Engineer: The target is a DUF5675 family protein from Prevotellaceae.

Target sequence: MDLELKRIRVRHDTTDGLLQLSNRLICNTAEYTPRCLENGKYEVKIQLDNAQKRVHLLIIRSNGRKAVGEFVAGNGVFKLKSGSIIVGDYVTWGLCIRSERRFNELTEMFVECLKKNEKIFLEIV

Starting binder: MVNLEKYSKKELKEIRKDTKKGIKVMEKALNEPFDKKTKELIKSSIKIFKVFKKLVIAVEKNKPKTAERLKKRVKKLAKESEKLSQ

Modelled complex:
Amino acid sequence: MDLELKRIRVRHDTTDGLLQLSNRLICNTAEYTPRCLENGKYEVKIQLDNAQKRVHLLIIRSNGRKAVGEFVAGNGVFKLKSGSIIVGDYVTWGLCIRSERRFNELTEMFVECLKKNEKIFLEIV
Amino acid sequence: MVNLEKYSKKELKEIRKDTKKGIKVMEKALNEPFDKKTKELIKSSIKIFKVFKKLVIAVEKNKPKTAERLKKRVKKLAKESEKLSQ
């Protein structure tokens, strides 16, 4: 699975983007501009957090083992950790709605891909 | 901006509740030790979401003239927010 994050609007605090698969729009994205991942190629892995009973969609450098970011649900960019990417439906500058729904849909897509023993790659452009 | 007219009434209710939650989260963020510029951007975002919530309600109630006016207001506030971020 080869995902592309296309950043389409950049300002000092917010970066809005499109998450795509084979030119098909998956969802909108929002990032906190000072803490954006660099452009380039990454691998996505799923980590289960049994203590908090939630899923992490980790973003790892192609040659790395440590997560440098993650896909998250959220309602604004101002408290994002470094390398976090909000998924959702665009309203305006760095603000999304339906973020939890889009996160769950993305999680299901990644789970189905990994069940087939296929890797998930992300290119940020 | 998302096209609200394509959503069902159940989906619009979900969007309204999500927007309300977002307002509360951002209001709590004002208590964090952000600098003055960042706090102004958070306040602007709260204002935008408050108007957007009214827009969702107008679409739920099938009030197209009210919805169009509120959509224009969201766009105007978004332009003002862009100036604050510069």
């Amino acid at each position: 699975m080869d995902l592309e994050l296309k950043r389409i609007r950049v300002r000092h605090d917010t970066t809005d983007g499109l998450l795509q698969l084979s030119n098909r729009l998956i969802c909108n994205t929002a990032e906190y501009t000072p803490r954006c991942l660099e452009n380039g190629k990454y691998e996505v892995k799923i980590q289960l957090d049994n203590a908090q009973k939630r899923v992490h969609l980790l973003i790892i450098r192609s040659n790395g083992r440590k997560a440098v970011g993650e896909f998250v649900a959220g309602n604004g960019v101002f408290k994002l950790k470094s390398g976090s990417i909000i998924v959702g439906d665009y309203v305006t500058w760095g603000l999304c709605i339906r973020s939890e729904r889009r996160f769950n849909e993305l999680t299901e897509m990644f789970v189905e891909c990994l069940k087939k023993n296929e890797k998930i790659f992300l290119e940020i452009v | 901006m998302v096209n609200l007219e394509k959503y069902s009434k159940k989906e619009l209710k979900e969007i309204r509740k999500d927007t309300k939650k977002g307002i509360k989260v951002m209001e709590k963020a004002l208590n964090e030790p952000f600098d003055k510029k960042t706090k102004e951007l958070i306040k602007s975002s709260i204002k935008i979401f408050k108007v957007f919530k009214k827009l969702v309600i107008a679409v739920e109630k099938n009030k197209p003239k009210t919805a169009e006016r509120l959509k224009k207001r969201v766009k105007k506030l978004a332009k003002e927010s862009e100036k604050l971020s510069q």

Analyst: All structures and binding outcomes here are computed, not measured.

Engineer: What does I15E do?

Analyst: Binder Ile15, in the first helix, rests against target Ile97 and Arg98. The replacement is predicted to weaken binding greatly, and no reliable pose emerges. Putting a charge against Ile97 probably costs more than nearby Arg98 can repay.

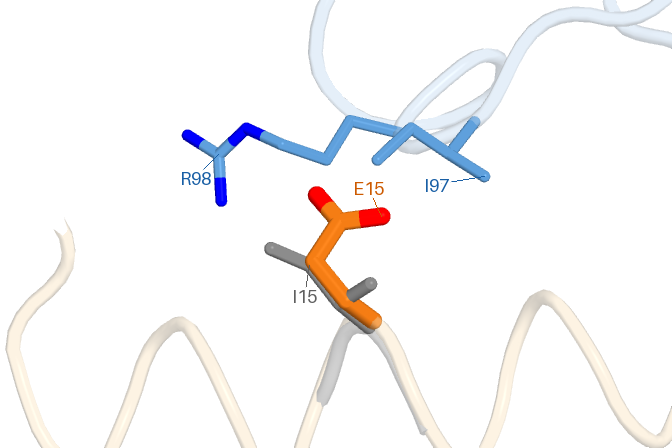
I15E overlaid on the earlier pose near target Ile97 and Arg98, with the old side chain gray, the new one orange and target residues blue. These views use one predicted model apiece and draw its polar contacts as dashes; the text counts only contacts that most of the models share.

Engineer: And E82I, in the third helix?

Analyst: Binder Glu82 lies against target Trp93. Predicted binding is essentially unchanged. Isoleucine keeps that contact, so the charge seems dispensable in this setting. We keep glutamate.

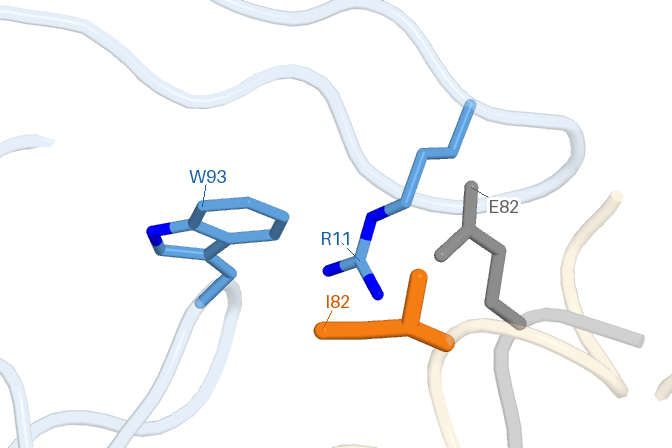
E82I with target Arg11 and Trp93.

Engineer: What about L41A?

Analyst: Leu41, in the binder's second helix, touches target Asp13. The variant underperforms in silico. Alanine contacts target Phe78 instead, and is probably too short to fill the space leucine leaves.

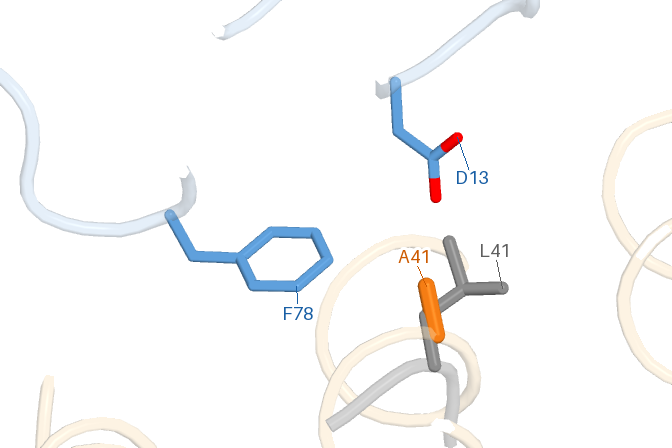
L41A with target Asp13 and Phe78.

Engineer: How does T19R fare?

Analyst: Binder Thr19 only grazes target Ile97. With arginine, the design is far less likely to bind, by the model, and finds no dependable pose. A long, charged side chain may not fit beside that hydrophobic surface.

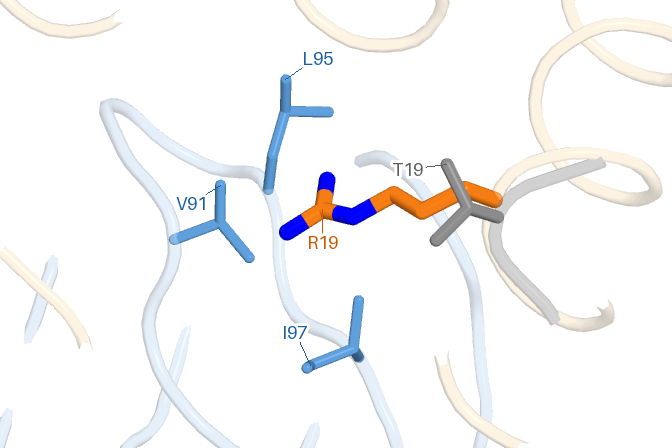
T19R overlaid on the earlier pose near target Val91, Leu95 and Ile97.

Engineer: What happens with D18K?

Analyst: Binder Asp18 hydrogen-bonds to target Asn75 and the backbone of Arg98. Lysine is predicted to diminish binding sharply, leaving the pose uncertain. It is longer and cannot accept hydrogen bonds, so it presumably breaks this anchor.

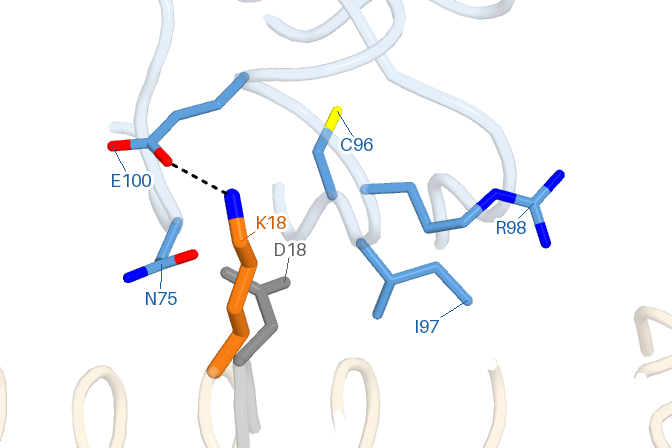
D18K with target Asn75, Ile97, Arg98 and Glu100.

Engineer: And S81R?

Analyst: Ser81, in the binder's third helix, just brushes target Arg11. This replacement is predicted to strengthen binding greatly, giving a new working design. Arginine forms a salt bridge with target Asp13 and a hydrogen bond to Trp93's backbone, while binder Ser85 gains hydrogen bonds to target Arg9 and His12. These links apparently outweigh the like charge of nearby Arg9.

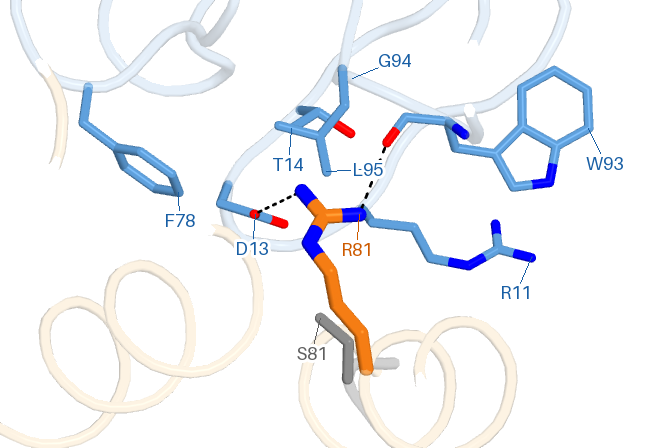
S81R with target Arg11, Asp13 and Trp93.

Engineer: With Arg81 in place, what about G22L+F52Y+A78K?

Analyst: Binder Gly22 skims target Asn75, Phe52 sits on Val91 and Ile97, and Ala78 meets Thr92. The combination underperforms badly in silico. Leu22 makes only glancing contacts, Tyr52 keeps the same partners, and Lys78 bonds to target Val91's backbone. Binder Val2 and Asp18 lose their hydrogen bonds to target Tyr90 and Asn75, respectively. Added bulk may shift the fit, but no single replacement can be blamed.

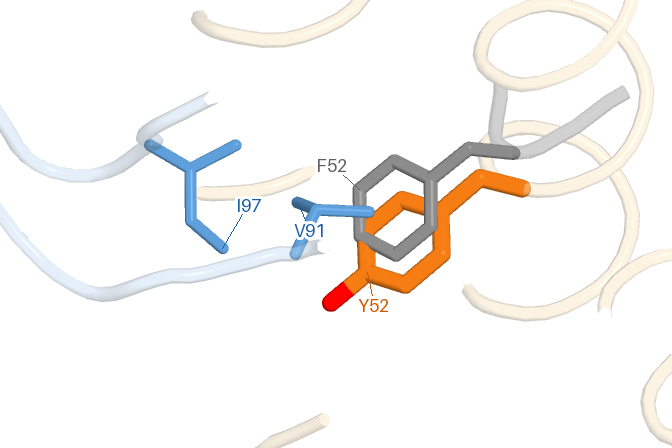
F52Y with target Val91 and Ile97.

Engineer: What does A78Y do alone?

Analyst: Binder Ala78 sets just a methyl group against target Thr92. Tyrosine makes binding much less likely, by the model. It reaches target Val91 and bonds to its backbone, but binder Met1 and Val2 lose contacts with that same strand. The ring probably wedges the surfaces apart.

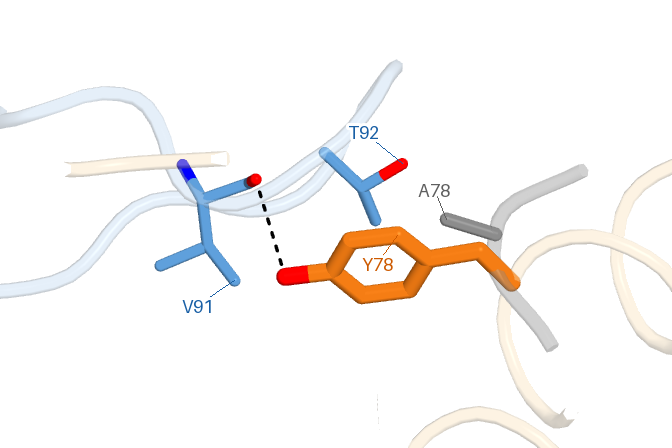
A78Y with target Val91 and Thr92.

Engineer: How about E82Q?

Analyst: In the working design, binder Glu82 now forms salt bridges with target Arg9 and Arg11. Predicted binding weakens substantially. Glutamine rests on target Trp93 without those bridges. Isoleucine was tolerated before the bridges formed, so the charge seems to matter once Arg81 is present.

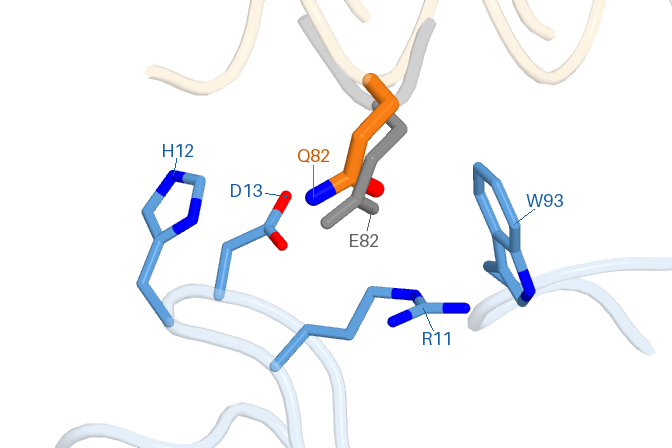
E82Q with target Arg11, Asp13 and Trp93, the old binder overlaid on the new pose.

Engineer: And G22Y?

Analyst: Binder Gly22, in the first helix, hardly meets target Asn75. The model rates the variant less likely to bind. Tyrosine lies against target Gly74 and Asn75, but binder Asp18 loses its hydrogen bonds. As with leucine here, bulk may be displacing that anchor.

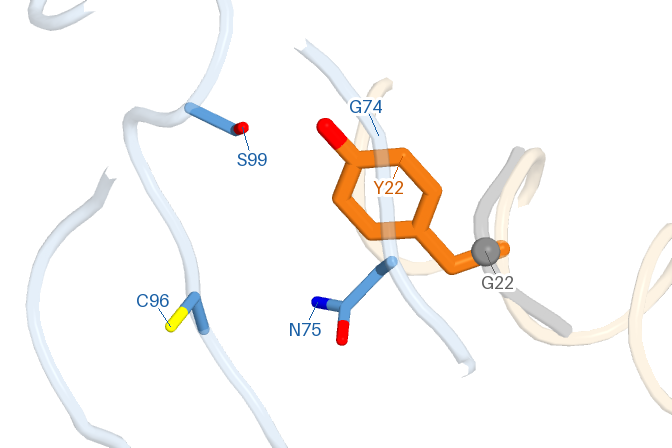
G22Y with target Gly74 and Asn75.

Engineer: What comes of R81M?

Analyst: Binder Arg81 pairs with target Asp13 and bonds to Trp93's backbone. Methionine is predicted to diminish binding considerably. It touches Trp93 but makes neither polar link, suggesting that length alone cannot replace arginine's charged tip.

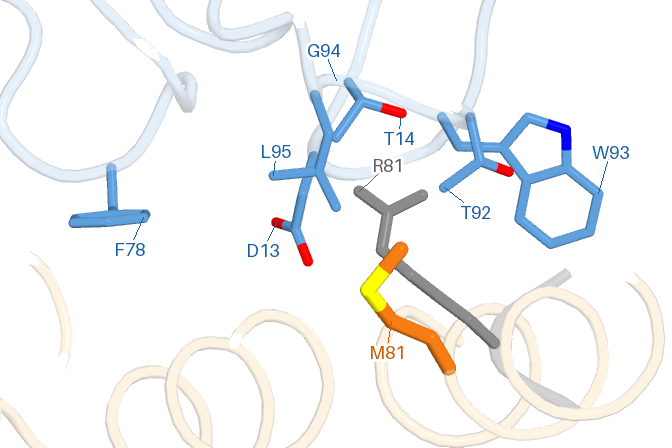
R81M with target Asp13 and Trp93.

Engineer: What about A78E?

Analyst: Binder Ala78 again starts against target Thr92. This variant heavily underperforms in silico. Glutamate adds a hydrogen bond to Thr92, yet the binder loses contacts with target His12 and Phe78. The spot seems too tight for a larger residue, even one that bonds.

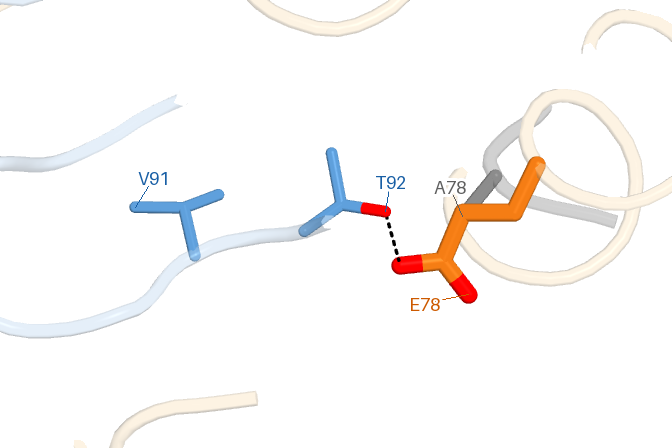
A78E with target Val91 and Thr92.

Engineer: And L41M+F49M+A78V?

Analyst: Binder Leu41 touches target Asp13, Phe49 spans Asn75, Val91 and Leu95, and Ala78 meets Thr92. Together the replacements are predicted to weaken binding severely. Met41 shifts to target Phe78 and Trp93, Met49 retains only Leu95, and Val78 stays on Thr92. Losing the broad ring or crowding position 78 could each contribute.

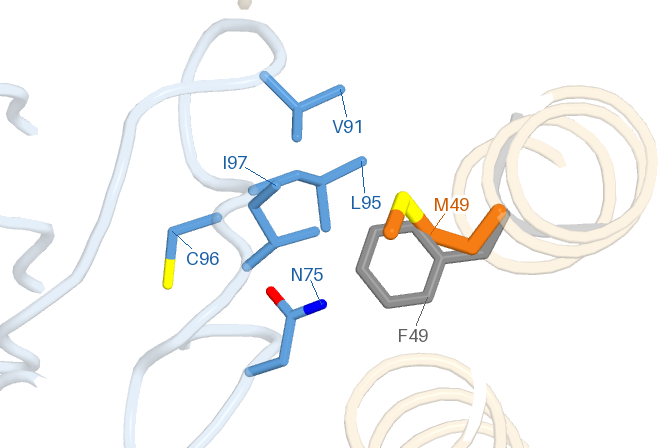
F49M with target Asn75, Val91 and Leu95.

Engineer: How does S45Y fare?

Analyst: Ser45, in the binder's second helix, sits against target Leu95. Predicted binding diminishes. Tyrosine bonds to target Asp13 and reaches Thr14, Phe78 and Gly94, but binder Lys37 and Thr38 lose target His12, and Ile48 loses Thr92. The ring apparently gains its contacts at its neighbours' expense.

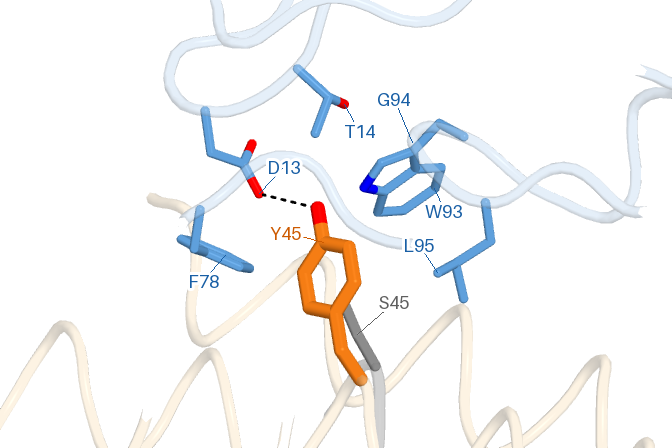
S45Y with target Asp13, Thr14, Phe78 and Leu95.

Engineer: What does I15L+T38Y+F49L do?

Analyst: Binder Ile15 contacts target Ile97 and Arg98, Thr38 bonds to His12 and touches Phe78, and Phe49 covers Asn75, Val91 and Leu95. The design becomes far less likely to bind, by the model. Leu15 keeps only Ile97, Leu49 only Leu95, and Tyr38 trades the His12 bond for one to Phe78's backbone. Thinner packing is a plausible cause, though the effects cannot be separated.

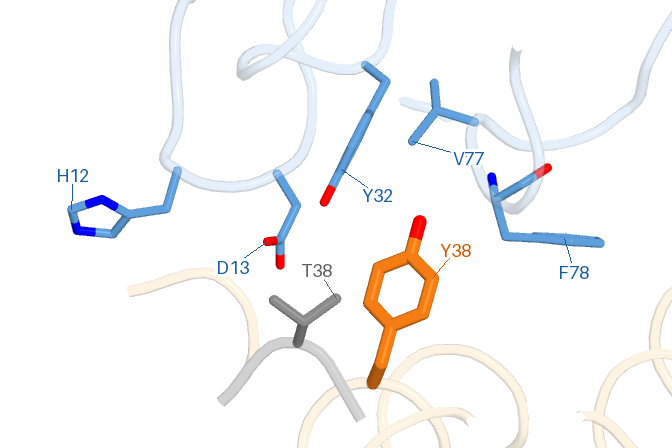
T38Y with target His12 and Phe78.

Engineer: And V2I+T19A+V56T?

Analyst: Binder Val2, in the opening loop, touches target Asp89 and Ile97 and pairs backbones with Tyr90. Thr19 grazes target Ile97, and Val56, in the second helix, has no consistent partner. This set outperforms in silico and becomes the working design. The replaced positions keep much the same contacts. Binder Asp18 gains contact with target Ile97, while Met26 loses Leu95. The contacts don't clearly explain the gain or identify its source.

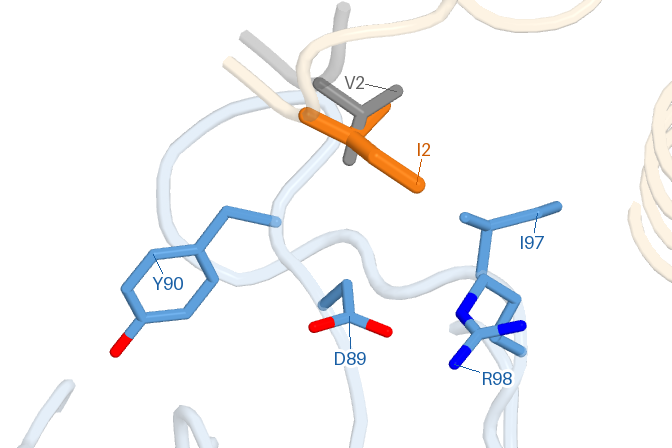
V2I with target Asp89, Tyr90 and Ile97.

Engineer: What happens with M26H?

Analyst: Met26, in the binder's first helix, now has no stable target contact. Histidine is predicted to boost binding and joins the working design. It settles against target Phe78, and binder Lys37 regains target His12, although Phe49 loses Val91. A compact ring may suit Phe78 better than flexible methionine does.

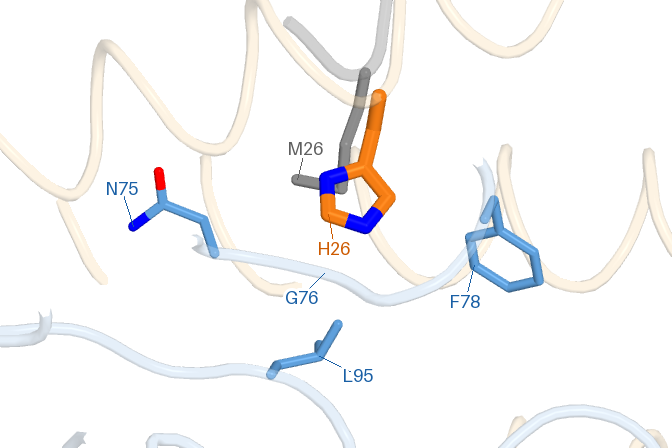
M26H with target Asn75, Phe78 and Leu95.

Engineer: And F52L?

Analyst: Phe52, in the binder's second helix, covers target Val91 and Ile97. Leucine is predicted to weaken binding markedly, so phenylalanine stays. Leu52 reaches only Val91, and binder Met1 and Ile2 lose contacts with the target strand, including the Tyr90 backbone bond. The larger ring probably supports this whole corner.

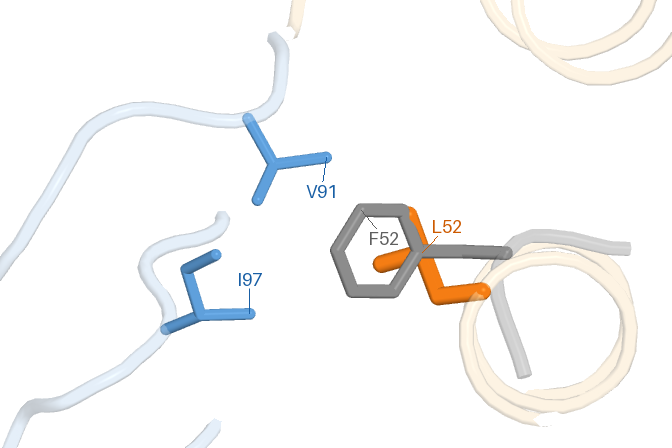
F52L with target Val91 and Ile97.

Engineer: Which design comes out best overall?

Analyst: The one carrying V2I+T19A+M26H+V56T+S81R. It far outperforms the start in silico, with a confidently predicted interface.

Final binder: MINLEKYSKKELKEIRKDAKKGIKVHEKALNEPFDKKTKELIKSSIKIFKVFKKLTIAVEKNKPKTAERLKKRVKKLAKEREKLSQ

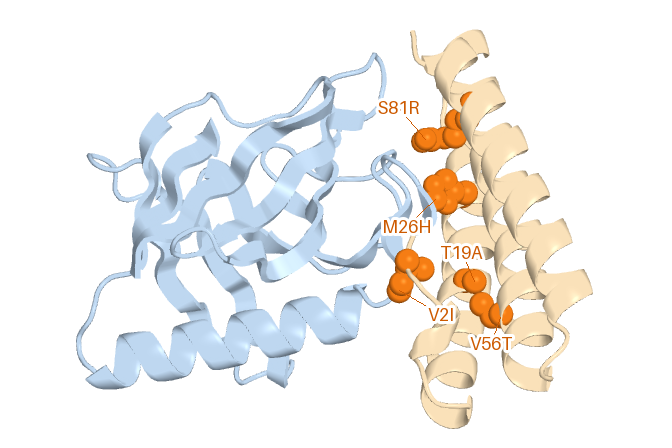
The final complex, with the target pale blue, the binder pale orange and side chains that differ from the start as orange spheres.

Engineer: What does this target want from a binder?

Analyst: The predictions favor hydrophobic cover over target Val91, Leu95 and Ile97, from binder Ile15, Phe52 and probably Phe49, with Ile2 pairing backbones with target Tyr90. Around target Phe78, they favor binder His26 and the bulk of Leu41.

They also favor specific polar partners: binder Asp18 for target Asn75 and the Arg98 backbone, Arg81 for Asp13 and the Trp93 backbone, and, alongside it, Glu82 for Arg9 and Arg11.

Binder positions 19, 22, 45 and 78 do best small in these models. Avoid enlarging them, placing charge against target Ile97, or trimming the large hydrophobic side chains. A new contact tends not to help predicted binding when it displaces the existing anchors.